A tyrosine lay in the middle of the binding site on the target, a YlbF family regulator from Bacillota, with nonpolar side chains beside it and polar and charged ones farther out. The binder was a 68-residue minibinder that addressed this surface with two helices. All structures and outcomes described here were computed predictions, and none came from an experiment.

Target sequence: MDIIEKARELGRLIQEEESYKKLQDAQKNADADMELQRLIGEFNLKRMSINNEASKKERDQEKLSKLNTEMREAYSQIMSNENMIAYNDAKAAFDVVANRVLAIVQQSAEGADPETADYSQSSCSGSCATCGGCG

Starting binder: QSPMLRLLKEFKQKEPAAKAFDKVHNPARALLEAAEAAGDEERAKAYRELVESILLSYIDHVREIFDQ

The two are predicted to dock like this:
């Protein structure tokens, strides 16, 4: 079996994953949710207004306070939106699968035994000696 | 992956700072409002400076997300 042929089979299997399909659908649904897009736009406008005001030598504290409250309110509504929740859940699920597959391939390329290479132990899959926390 | 969705995820990472902000900002505003209602200009000025310092410190901390 050709190694390139196996890589293409892996790519097909990735796109067949339920988590991949849910992520693609969730992205499409989020893009089509006009209220969610409105809220994201509002959040971005408040973020830009805060950044502009905060970069001034003389900052208007009442303006910053109001903008901050409005930005945090928009953020809360975005994170409560059904399509946003579905997107975040689908992204997390797909990342588990994708990171596991990529770790097996990368560790094998670095000389690990493919039968034992696994990212499912993500808390220590990196260099534990050099990071403040694994994972 | 939408840049805006990445930004919103990073803003969530600052959520502990937002909770700390609320815990100090809300009482400081209450002290300011009480001083203003009492006509105590000296305390109102001090509390206004405190409220402003709290807000600006929080805003500067969170801005790192905005500016990358």
């Amino acid at each position: 079996m050709d190694i390139i042929e196996k890589a293409r089979e892996l790519g097909r299997l990735i796109q067949e994953e339920e988590s991949y399909k849910k992520l693609q659908d969730a992205q499409k649904n989020a893009d089509a949710d006009m209220e969610l897009q409105r809220l994201i736009g509002e959040f971005n406008l408040k973020r830009m207004s805060i950044n502009n005001e905060a970069s001034k030598k003389e900052r208007d504290q009442e303006k910053l306070s109001k903008l901050n409250t409005e930005m945090r309110e928009a953020y809360s509504q975005i994170m409560s939106n059904e399509n946003m929740i579905a997107y975040n859940d689908a992204k997390a699920a797909f990342d588990v699968v994708a990171n596991r597959v990529l770790a097996i391939v990368q560790q094998s390329a670095e000389g690990a035994d493919p039968e034992t290479a696994d990212y499912s132990q993500s808390s220590c899959s990196g260099s534990c000696a050099t990071c403040g926390g694994c994972g | 992956q939408s840049p805006m969705l990445r930004l919103l995820k990073e803003f969530k990472q600052k959520e502990p700072a937002a909770k700390a902000f609320d815990k100090v900002h809300n009482p400081a505003r209450a002290l300011l409002e009480a001083a203003e209602a009492a006509g105590d200009e000296e305390r109102a000025k001090a509390y206004r400076e405190l409220v402003e310092s709290i807000l600006l410190s929080y805003i500067d901390h969170v801005r790192e997300i905005f500016d990358q």

At the start, L8 and F11 on binder helix 1 rested against that tyrosine, Y75, and against target F43. Helix 2 covered a more polar stretch that included target N51, R59 and Q61. Each candidate was made from the best design so far, the incumbent, and compared with it.

The R63Q candidate, altered in helix 2, was inferior to the starting design by the score. The arginine had hydrogen-bonded to target N51 and leaned on A54, despite lying near the like charge of target R59. The variant could not be placed reliably on the target, so its contacts offered no explanation. The starting design remained the incumbent.

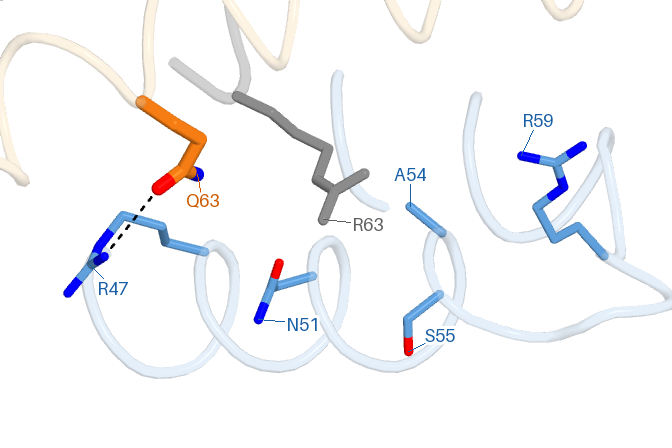
Binder substitution R63Q near target R47, N51, A54, S55 and R59, with the old side chain gray, the new one orange and target residues blue. Dashes in these pictures mark polar contacts in a single prediction; the text counts only contacts that most of the models share.

L5A, in helix 1, made binding more likely by the model. The leucine had rested on target M84 and Y87, whereas alanine only grazed Y87 and K91, and the binder shifted. Binder S2 gained hydrogen bonds to target Q27 and Y87, and binder M4 moved from target N44 to Q27. Binder L7 and L8 left target R47 and F43, respectively. The smaller side chain may have let the helix settle into a better position. L5A was carried forward.

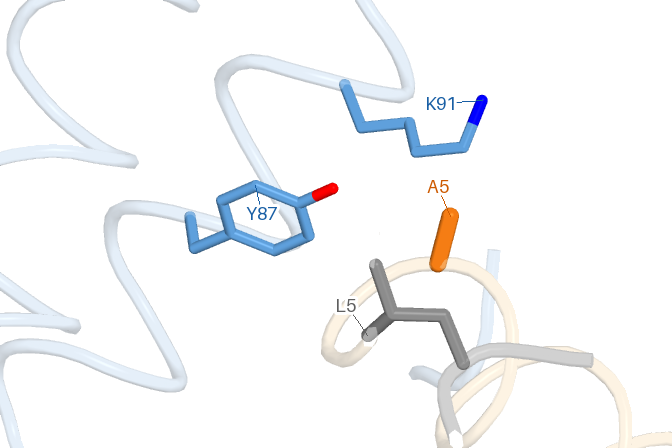
L5A beside target Y87 and K91, with the old binder laid onto the new pose.

A18F+L56N, one substitution in each helix, was far superior by the score and became the incumbent. Where alanine had scarcely reached target R72, F18 lay against M71, R72 and Y75. At position 56, a glancing contact with target L64 gave way to hydrogen bonds with R59 and Q61. Both changes made chemical sense, since a ring could cover nonpolar surface and an amide could pair with polar neighbors, but neither was tested alone and the credit could not be divided.

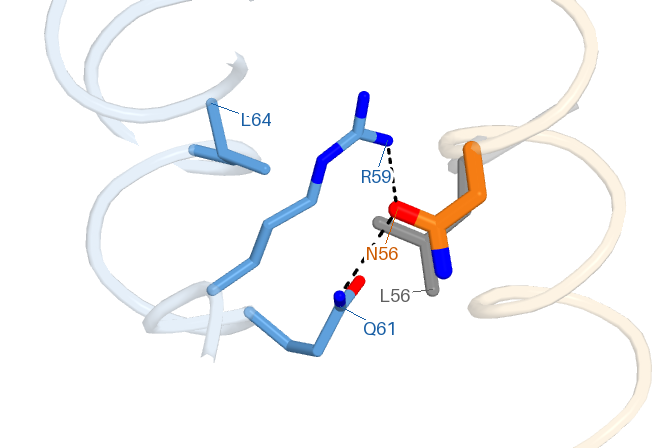
L56N among target R59, Q61 and L64.

With L8H+F21Q, both in helix 1, the design was expected to be a far weaker binder. L8 now sat against target M84, Y87, N88 and K91; histidine lost M84 but added a hydrogen bond to N88. F21 had only brushed target N68 and R72, and glutamine hydrogen-bonded to R72. The new bonds apparently did not repay the loss of hydrophobic side chains, although either substitution could have been responsible. Neither was kept.

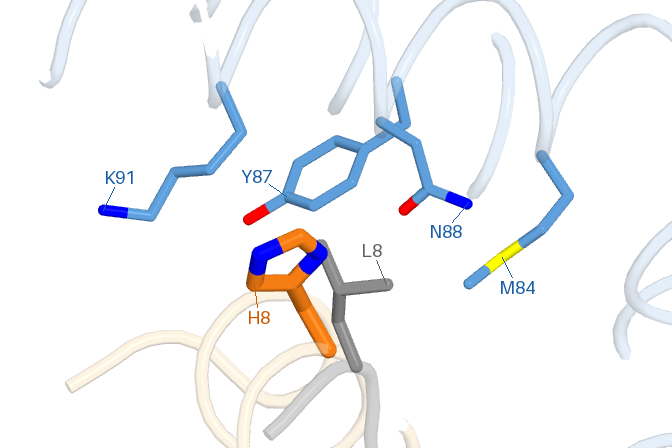
L8H with target M84, Y87, N88 and K91.

L7A left the design far less likely to bind, by the model, and was discarded. This helix 1 leucine had covered target I40, while alanine made no lasting contact with the target. Contacts gained elsewhere, including binder F11 with target M84 and binder F18 with target F43, did not make up the difference. The fit of leucine against isoleucine, which shields both from water, was probably an important part of the interface.

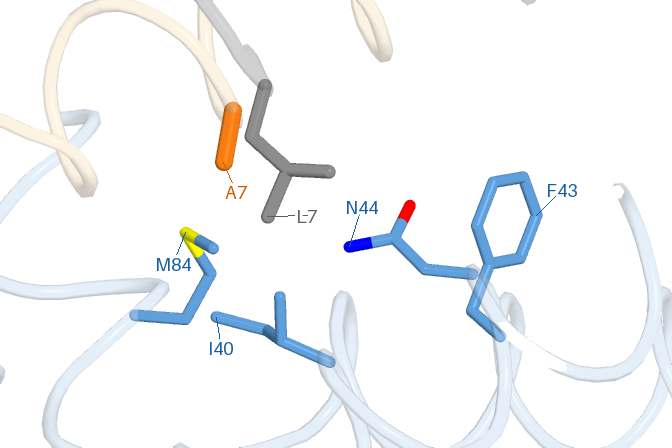
L7A facing target I40, F43, N44 and M84.

The helix 1 substitution E15Y proved far inferior by the score. Glutamate had made only marginal contact with target Y75, and the tyrosine variant had no dependable placement. A bulky ring may have been hard to accommodate there, but the contacts could not establish the cause. E15 stayed.

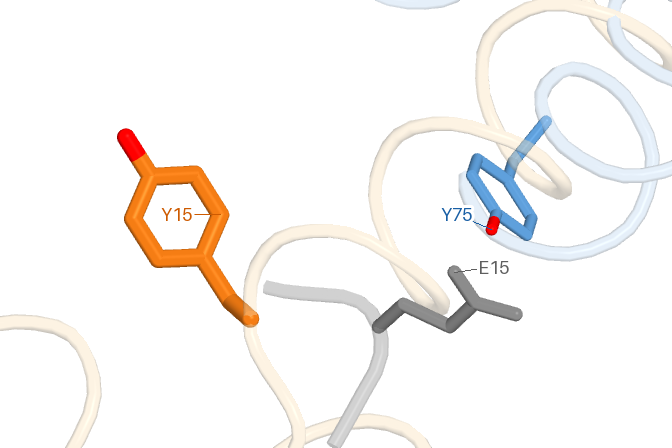
E15Y near target Y75, with the variant laid onto the earlier design's pose.

E52D, in helix 2, scored about level with the incumbent and was not adopted. Glutamate and aspartate both lay against target Q61. Removing a methylene group preserved the charge and the contact, which plausibly explained the tolerance.

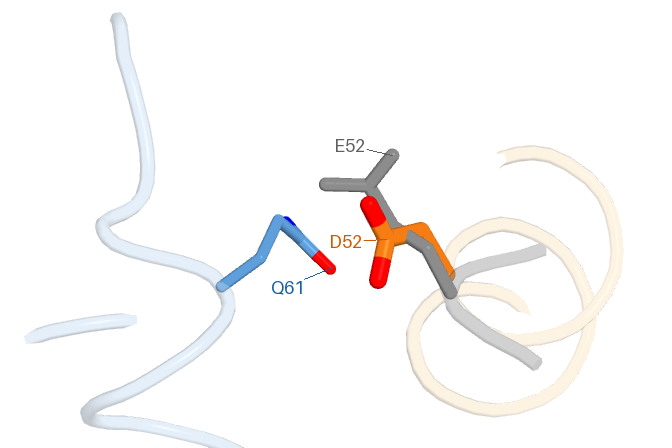
E52D next to target Q61.

K14L, in helix 1, gave what was expected to be a stronger binder. Lysine had held its positive charge close to target R47, whereas leucine settled against target F43. The substitution probably helped both by removing a repulsion and by covering an aromatic surface. Helix 2 also adjusted, with binder L55, R63 and F66 picking up target Q61, N51 and M71, respectively, although L55 left target N68. K14L joined L5A, A18F and L56N in the incumbent.

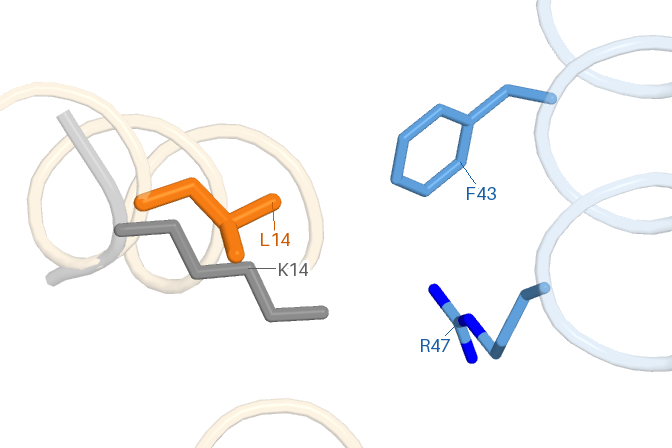
K14L with target F43 and R47.

By the model, N56S was about as likely to bind as the incumbent. On helix 2, serine kept the hydrogen bond to target R59 but lacked the one that asparagine made to Q61. A small polar group able to reach R59 therefore seemed sufficient. The incumbent retained N56.

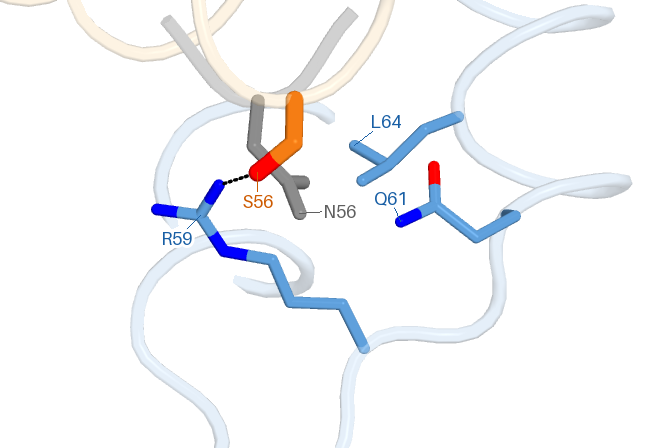
N56S alongside target R59, Q61 and L64.

F18L made no appreciable difference to the score, and F18 stayed in helix 1. Leucine still touched target R72 and Y75, though it lost M71. Nearby, binder L14 gained contact with target Y75, and binder E10 lost its salt bridge to target R47. Position 18 did not appear to require an aromatic ring when another sizable hydrophobic group took its place.

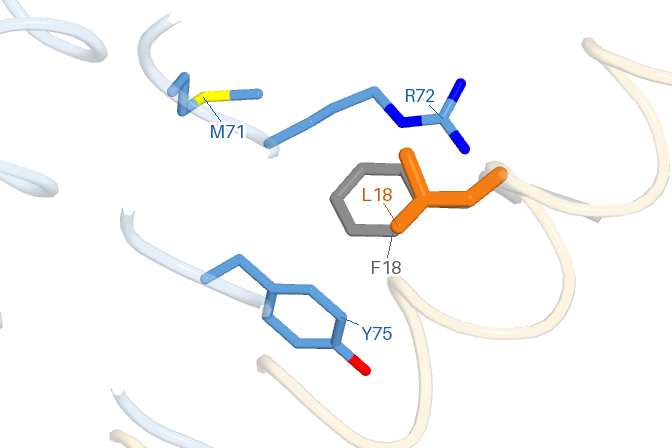
F18L against target M71, R72 and Y75.

The charge reversal E10K, in helix 1, was predicted to bind about as strongly as the incumbent. Glutamate had formed a salt bridge with target R47, while lysine found no regular partner. An exposed ion pair often contributes little because water competes for both charges, and a flexible lysine can turn away from an arginine; both effects may have applied here. The substitution was not retained.

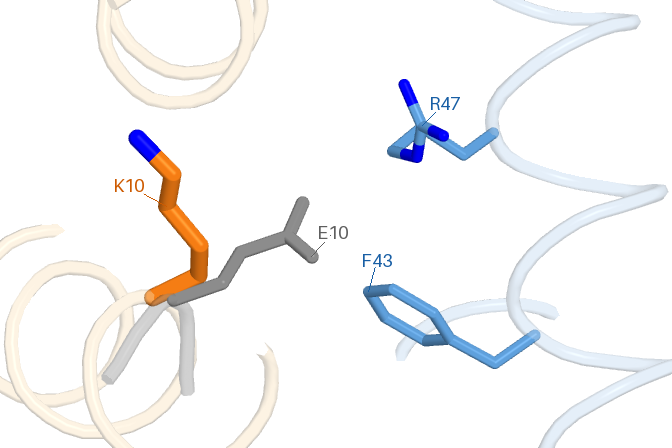
E10K near target F43 and R47.

E52D, tried on the incumbent that now carried L14, was again neither superior nor inferior by the score. Either acid contacted target Q61, although binder L55 lost its own contact with that glutamine in the variant. The same result in two backgrounds suggested that this small difference in length mattered little. E52 remained.

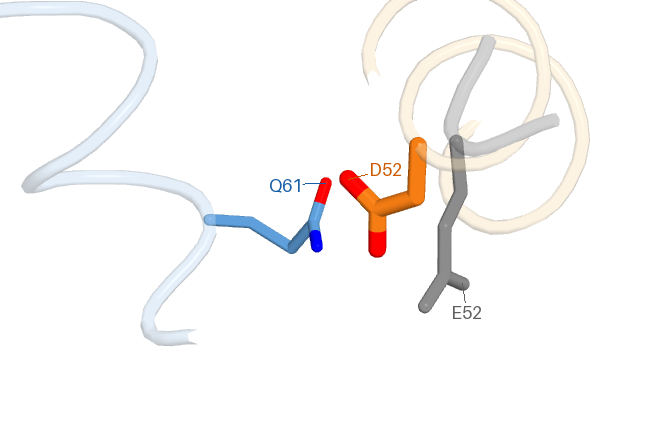
E52D and the target residue Q61.

S2Q+K12S left the modelled likelihood of binding essentially unchanged. S2, in the loop before helix 1, was hydrogen-bonded to target Q27 and Y87 in this incumbent, and K12, within the helix, just skimmed target N88. Neither replacement kept a consistent contact with the target. These peripheral polar interactions seemed dispensable, at least when changed together, and the incumbent stood.

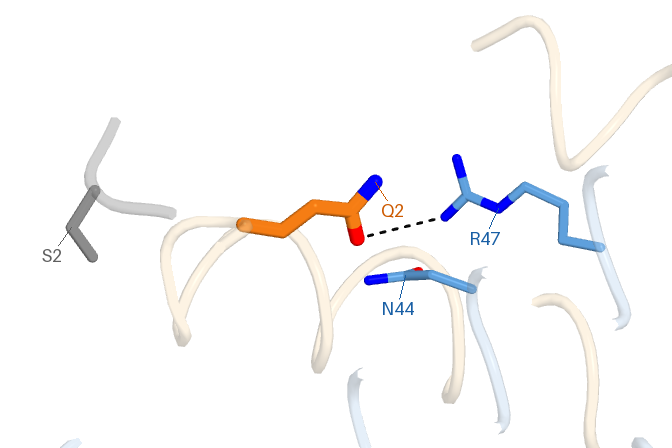
S2Q with target N44 and R47, the old binder being laid onto the new pose.

The helix 1 pair L7F+E10K was expected to give a weaker binder and was set aside. Phenylalanine lay on target F43 instead of I40, and lysine again gave up the salt bridge to target R47. Binder S2 and M4 also lost contacts with target Q27, and the backbone of binder A5 lost its hydrogen bond to target Y87. Since E10K alone had been neutral, L7F was the likelier cause, perhaps because the larger ring displaced the start of the helix. A joint effect could not be excluded.

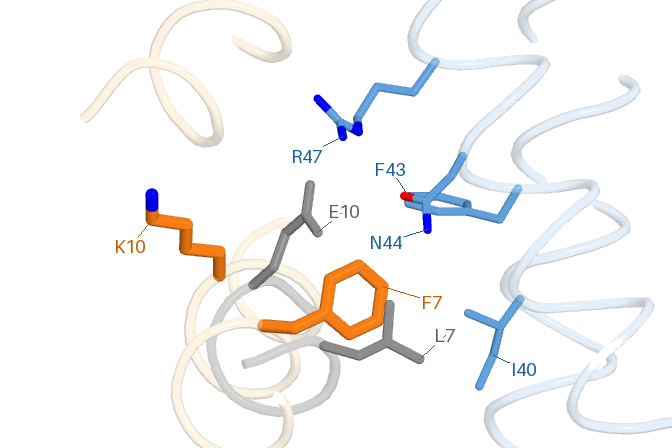
L7F+E10K among target I40, F43, N44 and R47.

M4Y+L8H, also in helix 1, roughly matched the incumbent by the score. Methionine had touched target Q27, M84 and Y87. Tyrosine spread across target Q27, A30, D31, I40 and Y87, with hydrogen bonds to D31, Q37 and the backbone of A30 and D31. H8 hydrogen-bonded to target N88 and kept K91, but lacked leucine's contacts with M84 and Y87. The tyrosine might have offset a cost of histidine, or F21Q might have caused much of the earlier decline; the paired substitutions could not distinguish these readings. M4 and L8 were kept.

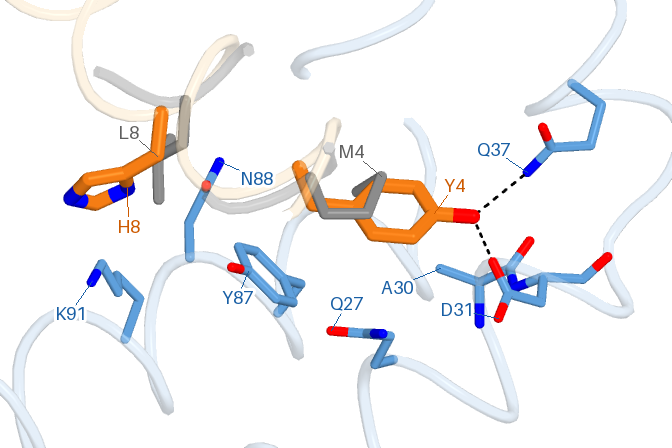
M4Y+L8H with target Q27, A30, D31, Q37, Y87, N88 and K91.

For F11L+R63Q, the model found binding about as likely as before, so the incumbent was unchanged. In helix 1, leucine preserved phenylalanine's contacts with target F43, Y75 and M79 but lost I78. In helix 2, glutamine kept the hydrogen bond to target N51 and the contact with A54, without placing a positive charge near R59. R63Q alone had been unfavorable in the starting design, so its effect apparently depended on the surrounding sequence or pose.

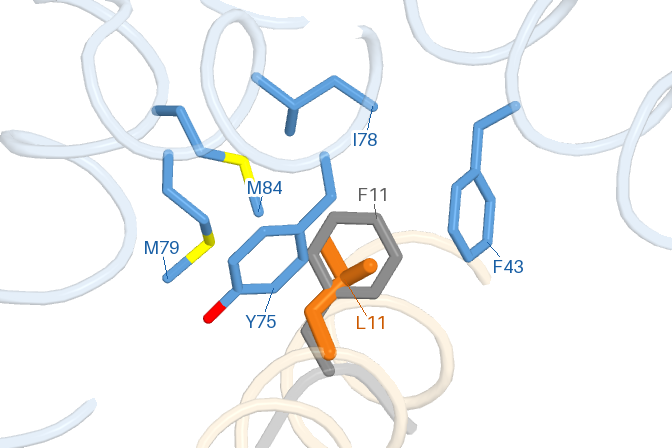
F11L amid target F43, Y75, I78, M79 and M84.

L55S, in helix 2, was expected to be neither a stronger nor a weaker binder, and it was not carried forward. Leucine had rested on target Q61 and S65, whereas serine hardly reached Q61. A leucine lying against polar side chains probably gained little from burial, which would explain why it could be spared when L7, against target I40, could not.

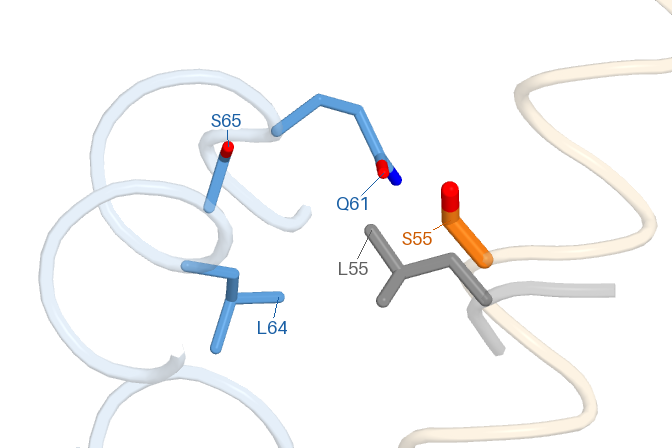
Binder substitution L55S beside target Q61, L64 and S65.

The best design of the series carried L5A+K14L+A18F+L56N. It was far superior to the starting design by the score, and its interface was predicted with confidence.

Final binder: QSPMARLLKEFKQLEPAFKAFDKVHNPARALLEAAEAAGDEERAKAYRELVESILNSYIDHVREIFDQ

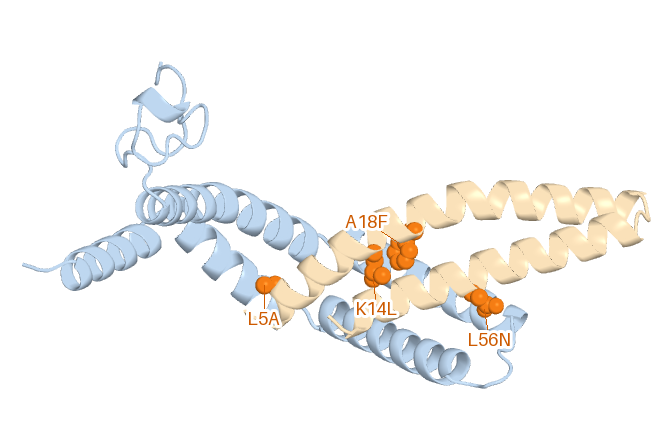
The whole final complex, with the target pale blue, the binder pale orange and the side chains that differ from the start as orange spheres.

Taken together, the predictions favored a hydrophobic face on binder helix 1, with side chains sized to their positions. L7 covered target I40, L8 lay on target M84 and Y87, and F11, L14 and F18 shared the patch around target F43, M71 and Y75. Alanine was preferred to leucine at position 5, and leucine to lysine at position 14. Leucine was also tolerated at position 18 and, alongside R63Q, at position 11.

On helix 2, the predictions favored a design with polar partners for target N51, R59 and Q61, including asparagine or serine at position 56. Binder D22 and D60 formed salt bridges with target R72 and R59, and binder Y58, I59 and F66 added packing, but none of these was varied. Positions 2, 10, 12, 52 and 55 accepted the substitutions tried. The choices to avoid were alanine and probably phenylalanine at position 7, tyrosine at 15, a positive charge at 14 beside target R47, and the combination L8H+F21Q.